The starting design is a 126-residue nanobody (VHH) against a DUF4907 domain-containing protein from Rhabdobacter roseus, whose sequence here may cover just one domain.

Target: MVFSRKSTFTLEVQPTASGWGYLIRQEGRVVIDQPTIPVVPGQRSFATRQQAQRVGELVLTKMRAGRFPPTLSLPELDSLGAL

Starting design: QVQLVESGGGLVQAGGSLRLSCAVSGRIFSSSLFGWFRQAPGKEREFVATIRWSDGSALYADSVKGRFTISRDTAKNMVFLQMNSLKIEDTALYYCAVSTRPIRGFLFYVEGYDYWGQGTQVTVSS

In silico complex, binder last:
Amino acid sequence: MVFSRKSTFTLEVQPTASGWGYLIRQEGRVVIDQPTIPVVPGQRSFATRQQAQRVGELVLTKMRAGRFPPTLSLPELDSLGAL
Amino acid sequence: QVQLVESGGGLVQAGGSLRLSCAVSGRIFSSSLFGWFRQAPGKEREFVATIRWSDGSALYADSVKGRFTISRDTAKNMVFLQMNSLKIEDTALYYCAVSTRPIRGFLFYVEGYDYWGQGTQVTVSS
């Protein structure tokens, strides 16, 4: 799998059994499937679609900047209102 | 249930190489992801590489890309990490892990992996 900054990345927010998650594709291939809030123990989904959207958008920003893994921190999640 | 046993760690000079092995026992699903993570003293466990069991597709952390290669042998139920051009900052306890959930993409957070080995120590000296 080749990670390319010039590739088209897309974000999809999807329901899960207990809330919301996000999925990121690179040129049609799923590269991230995140059904739970990253970093947070307990495998808890995002409570709202909007939380998953905001966090997914930050992940996209990091990937488009060439960062892999596109790691998030607890302060970042908190500032996005996703905890 | 799945059991994972790492081996191949040791002491090596900077610039050297090591090959880590992960022996897998129990049920392996074709969709499973196997990962290598590492933990240096005083730091949190961090992602190194992951591989999909079914097709061998892999992703790497930027810090190891071009130096490390993850691979698997489906006949022997083994996962490997070939570590070349080792640096002092690669010193860590290396863990093999598996996610048994149906995963469509890749996972690089500790929380996504269900079963873990005990780890094998890699120490890189100057």

Numbering runs sequentially along each chain, without an antibody scheme. All structures and binding outcomes here come from computation, not measurement.

The binder reaches a target strand and nearby loops mainly through CDR3. Its R104 lies against target V30 and forms a salt bridge with D33, while its F106 rests on target V31 and pairs with it backbone to backbone. Binder F108 sits among target I32, F68, P69 and P70, and binder Y109 covers target Q34, P38 and V39. The binder's E111 also touches V39 and hydrogen-bonds through its backbone to target Q43.

Outside CDR3, framework F47 meets target P69, and CDR2's L59 meets target F68. Framework D62 lies against F68 too and hydrogen-bonds to its backbone. Every mutation below is in the binder and is made on the running best, initially this design.

## Mutant 1: F106→Y/D114→P

Following F106→Y/D114→P, the binder is predicted to bind much less tightly than the starting design. The mutant has no reliable pose, so its contacts cannot be read. Tyrosine adds a hydroxyl to the ring resting on target V31. Binder D114 has no steady target contact, but proline restricts the backbone and could distort CDR3. Both mutations are dropped.

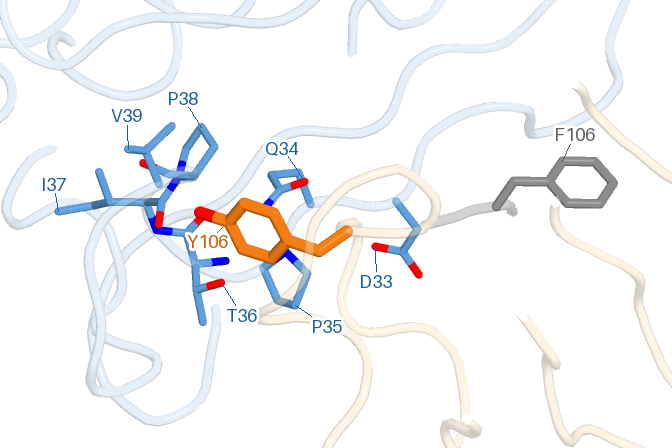
F106→Y laid onto the starting pose near target D33, Q34 and P35, with the old side chain gray, the new one orange and target residues blue. Only one of the repeated predictions is pictured each time, with dashes for its possible hydrogen bonds; a bond that most other predictions lack is treated as absent in the text.

## Mutant 2: F108→H/Y109→H

F108→H/Y109→H appears to impair predicted binding, and no dependable pose emerges. The original rings cover a largely nonpolar surface, including target I32, F68, P38 and V39. Histidine is smaller and more polar, so it probably suits that surface less well, though the two positions cannot be judged separately. The starting design stays.

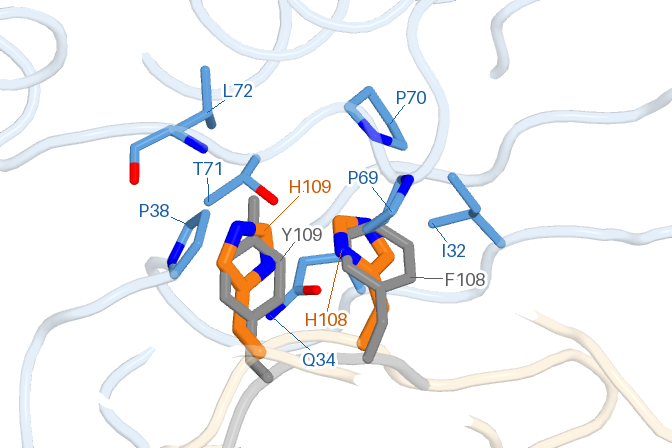
F108→H/Y109→H with target I32, Q34, P38, P69 and P70.

## Mutant 3: R101→I/F108→G

As long as R101→I/F108→G is included, the binder is expected to underperform the running best by a wide margin. Its placement on the target is uncertain. Binder R101 only grazes target Q43, whereas F108 fills the space between target I32 and the F68–P70 loop. Removing that side chain is the likelier cause, although the isoleucine may contribute. Neither mutation is kept.

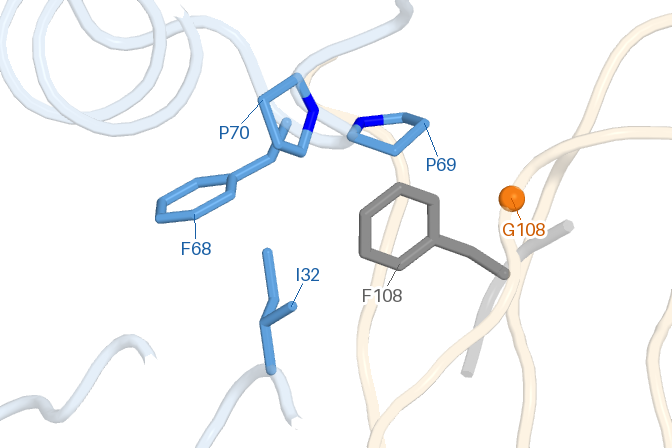
F108→G with target I32, F68, P69 and P70.

## Mutant 4: L59→I/F106→I

In silico, L59→I/F106→I should sharply lower affinity for the target. Again there is no trustworthy pose. Both positions stay hydrophobic, which suggests that shape matters: isoleucine branches close to the backbone and may fit poorly against target F68 from position 59, or against target V31 from position 106. The pair is discarded.

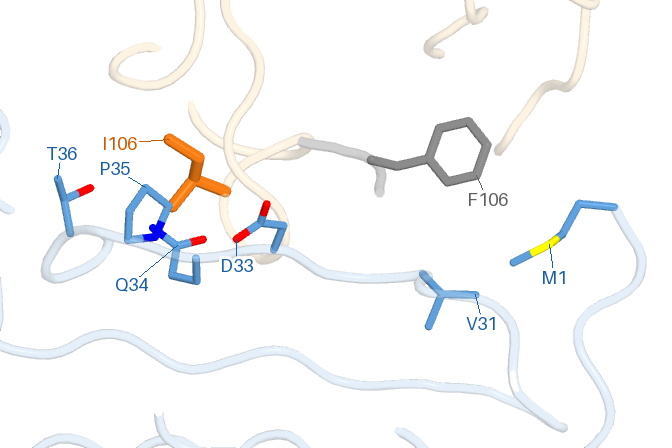
F106→I laid onto the starting pose near target V31, D33 and Q34.

## Mutant 5: E111→Y/G112→D

With E111→Y/G112→D installed, the binder is predicted to prove far superior. Where the glutamate lies against target V39 alone, Y111 spreads over V39, V40 and P41, a nonpolar stretch that plausibly prefers a ring to a charge. D112 hydrogen-bonds to target Q34, where glycine has no steady contact.

Nearby, binder L107 gains contact with Q34, and binder Y109 reaches target L72 and hydrogen-bonds to the backbone of P70. The prediction improves even though binder R104 loses its salt bridge to target D33. This mutant becomes the running best.

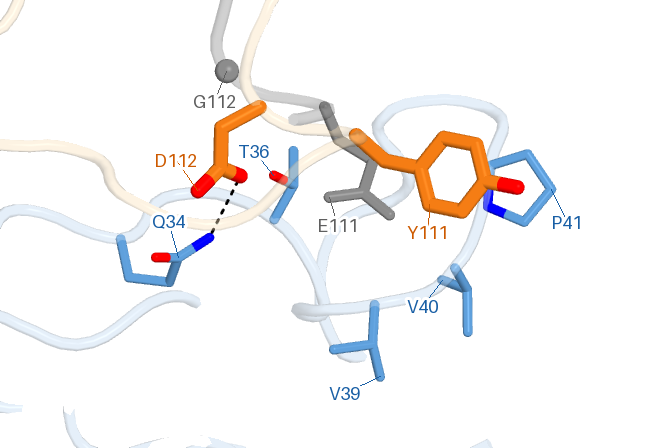
E111→Y/G112→D with target Q34, V39, V40 and P41.

## Mutant 6: Y111→A/D114→E

Following Y111→A/D114→E, the binder is expected to hold the target less tightly. Alanine keeps target V39 but cannot reach V40 or P41. In the running best, binder D114 now hydrogen-bonds to target Q43, and the longer glutamate merely brushes it. Either loss could explain the decline, and both mutations are set aside.

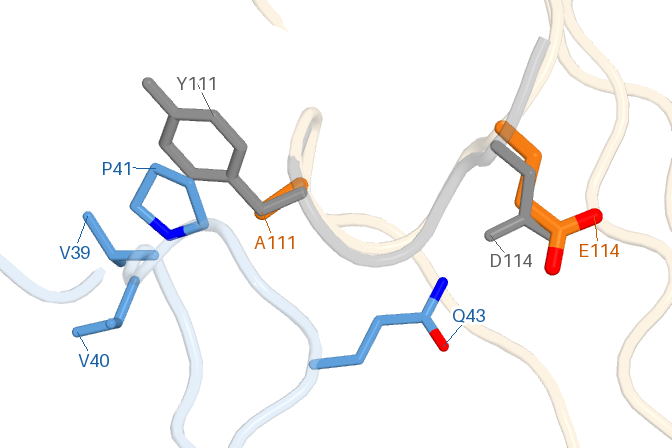
Y111→A/D114→E with target V39, V40, P41 and Q43.

## Mutant 7: I103→V/F108→I

I103→V/F108→I appears to improve predicted binding. Valine keeps the contact with target D33. I108 retains target I32, F68 and P70 while giving up P69, so this site seems to accept a substantial hydrophobic side chain without needing a ring.

Binder F106 gains backbone pairing with D33, binder L59 reaches target V31, and binder R104 hydrogen-bonds to target Q14, though L107 leaves Q34. The smaller side chains may let CDR3 settle better along the strand. Both carry forward into the new running best.

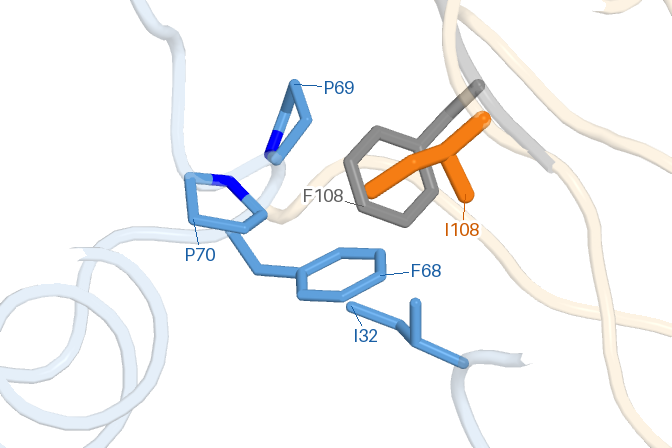
F108→I with target I32, F68, P69 and P70.

## Mutant 8: L59→Y/Y111→M

As long as L59→Y/Y111→M is included, the binder is predicted to fall far behind the running best. Y59 gives up leucine's fit against target V31 and F68, only skimming M63 and F68. M111 keeps target V39 and P41 but loses V40 and the backbone hydrogen bond to Q43.

Binder D62 also loses a hydrogen bond to the F68 backbone, and binder I108 trades F68 for P69, while Y109 picks up target T71. The bulkier tyrosine may be disturbing the grip around F68. Neither mutation stays.

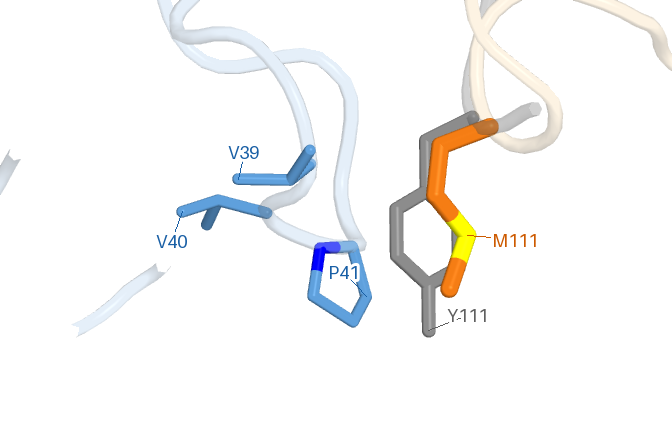
Y111→M with target V39, V40 and P41.

## Mutant 9: R104→T/L107→F

In silico, R104→T/L107→F should raise affinity for the target. Binder R104 hydrogen-bonds to target Q14 but also sits near the like charge of target R25. Threonine gives up that bond, removes the likely repulsion and rests against target V30, keeping the backbone hydrogen bond to D33. F107 lies firmly on target D33 and P35, which leucine hardly reaches. Both changes plausibly help, and the mutant becomes the running best.

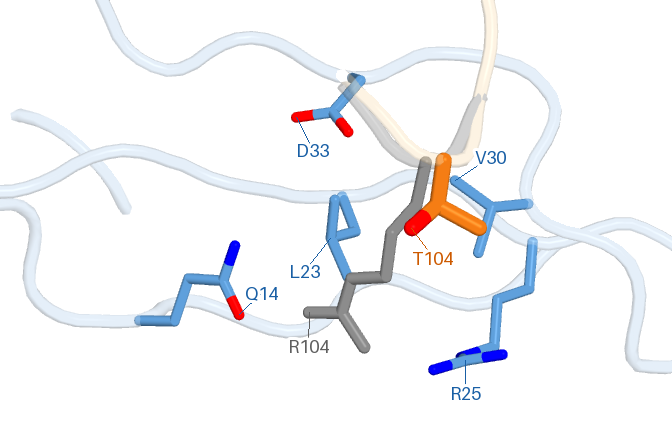
R104→T with target Q14, R25, V30 and D33.

## Mutant 10: F107→G/D112→L

With F107→G/D112→L installed, the binder is predicted to be far inferior, and it finds no convincing pose. Glycine removes the ring covering target D33 and P35 and may loosen CDR3. Leucine's side chain cannot make the aspartate's hydrogen bond to target Q34. The running best is unchanged.

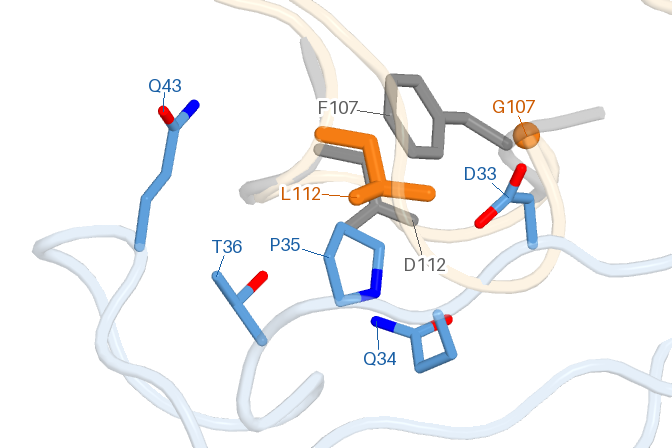
F107→G/D112→L laid onto the earlier pose with target D33, Q34 and P35.

## Mutant 11: Y111→H/D112→N

Following Y111→H/D112→N, the binder is expected to bind less tightly. H111 keeps target V39, V40, P41 and the backbone bond to Q43, and N112 still bonds to target Q34, so the mutated residues' own contacts do not explain the result.

The difference may lie elsewhere. Binder R101, which in the running best lies against Q43 and hydrogen-bonds to it, shifts to target P35, and binder D114 loses its Q43 bond as well. The mutations are dropped.

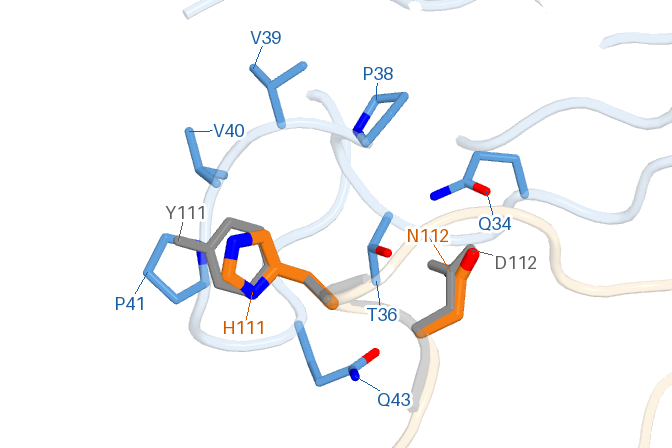
Y111→H/D112→N with target Q34, V39, V40, P41 and Q43.

## Mutant 12: R101→N/V103→K

R101→N/V103→K appears to impair predicted binding severely. Asparagine, probably too short to reach target Q43, makes no steady contact. K103 touches target D33 as valine does, but forms no salt bridge despite the opposite charges. Binder T104 also loses target V30, and binder Y109 loses target L72, suggesting a wider shift of CDR3. Neither mutation is retained.

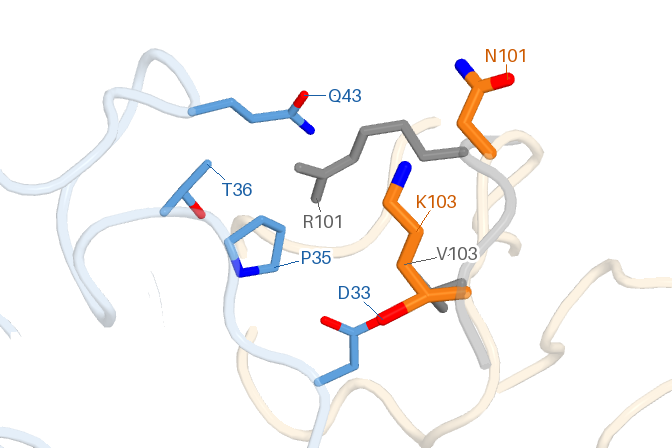
R101→N/V103→K with target D33, P35 and Q43.

## Mutant 13: L59→R/F106→Y

As long as L59→R/F106→Y is included, the binder is expected to trail the running best. R59 still meets target V31 and F68, but brings a charge to nonpolar partners. Y106 keeps its contact and backbone pairing with V31 while losing the pairing with target D33, and binder F107 slips off D33 too.

New contacts from binder F47 to F68 and binder I108 to target P69 apparently do not make up for the looser hold on the strand. The pair is discarded.

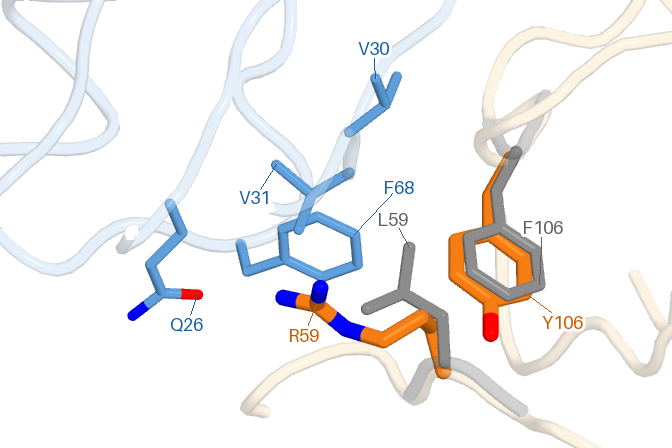
L59→R/F106→Y with target V30, V31 and F68.

## Mutant 14: F107→L/Y109→F

In silico, F107→L/Y109→F should lower affinity for the target. Back at position 107, leucine again makes only glancing contact with target D33 and P35. F109 still covers target Q34, P38 and L72, but has no hydroxyl to bond to the P70 backbone. Either loss may matter, and the running best stands.

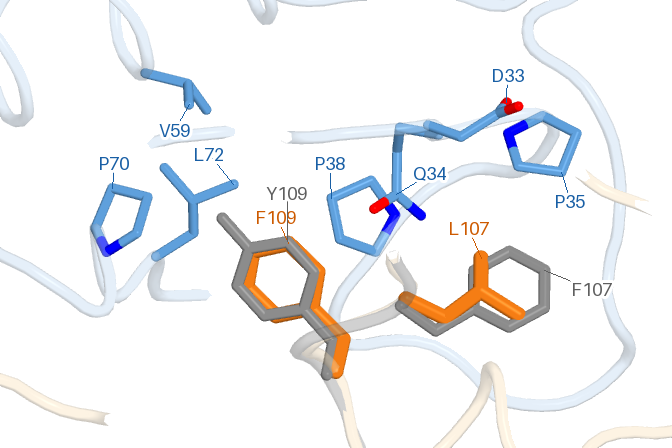
F107→L/Y109→F with target D33, Q34, P35, P38, P70 and L72.

## Mutant 15: T104→I/Y111→L

With T104→I/Y111→L installed, the binder is predicted to be an inferior one. I104 reproduces threonine's contacts with target V30 and D33. L111 still spans target V39, V40 and P41, but its backbone bond to Q43 disappears, and binder Y109 loses target L72. Tyrosine may help position this part of CDR3 as well as cover the surface. Both mutations are left out.

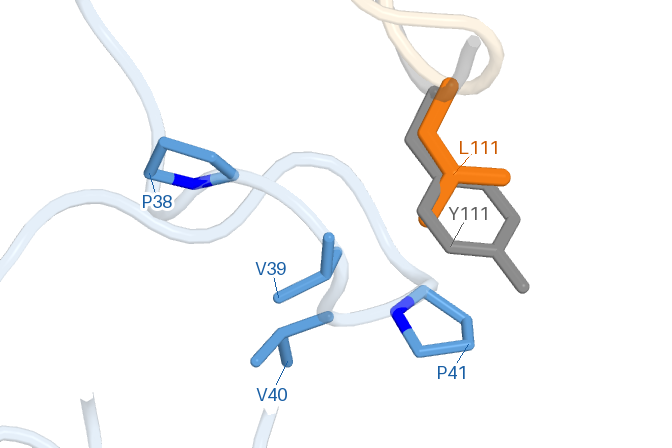
Y111→L with target P38, V39, V40 and P41.

## Mutant 16: D112→Y/D114→K

Following D112→Y/D114→K, the binder is predicted to bind far less tightly, and no reliable pose is found. The two aspartates hydrogen-bond to target Q34 and Q43, respectively. A bulky ring and a long, positive side chain are unlikely to reproduce those bonds, though their separate effects are unknown. Neither is kept.

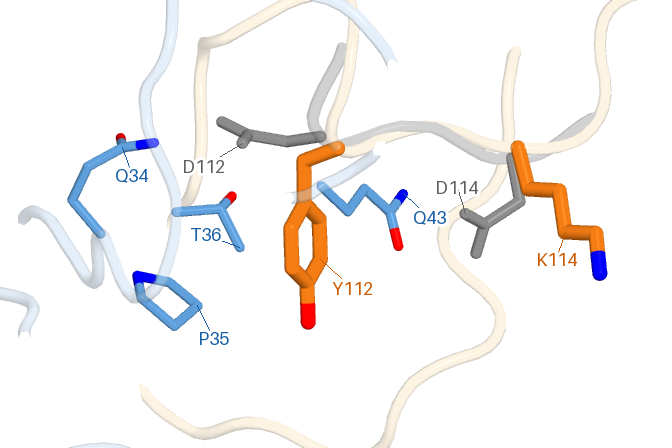
D112→Y/D114→K laid onto the earlier pose with target Q34, P35, T36 and Q43.

## What the predictions favor

The best design overall is mutant 9, which carries I103→V/R104→T/L107→F/F108→I/E111→Y/G112→D, all in CDR3. It is predicted to bind far better than the starting design, with a confidently modelled interface.

Final design: QVQLVESGGGLVQAGGSLRLSCAVSGRIFSSSLFGWFRQAPGKEREFVATIRWSDGSALYADSVKGRFTISRDTAKNMVFLQMNSLKIEDTALYYCAVSTRPVTGFFIYVYDYDYWGQGTQVTVSS

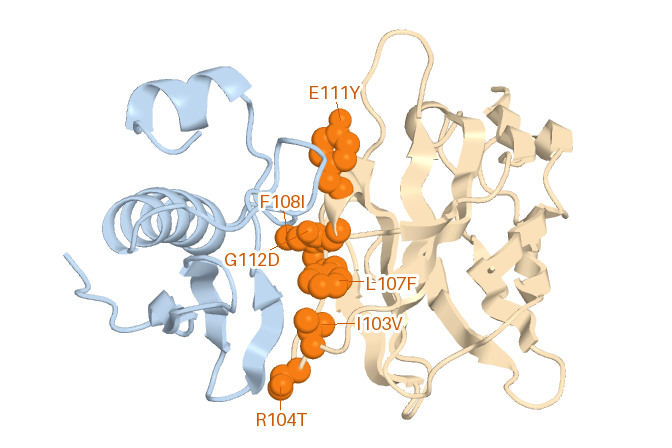
The whole final complex, with the target pale blue, the binder pale orange and side chains that differ from the start as orange spheres.

Mutations come in pairs throughout, so preferences at single positions are inferences. Along the target's V30–D33 strand, the predictions favor backbone hydrogen bonds from binder positions 104 to 106, with compact V103 and T104 and phenylalanine at 106. They also favor a ring at binder 107 to cover target D33 and P35.

The nonpolar surface around target I32 and F68–P70 suits isoleucine at binder 108 and leucine at 59, alongside the unmutated framework residues F47 and D62. Tyrosine is favored at binder 109, where it covers target Q34, P38 and L72 and bonds to the P70 backbone, and at 111, over target V39–P41. The target's glutamines suit hydrogen-bonding partners: binder D112 for Q34, and binder R101 and D114 for Q43.

The predictions weigh against glycine at binder 107 or 108, histidine in place of the hydrophobic or aromatic residues at 108, 109 and 111, and a positive charge near target R25. They also discourage replacing L59, F106, Y111 or the aspartates at 112 and 114, since even mutants with close chemical substitutes at these positions are expected to bind less well.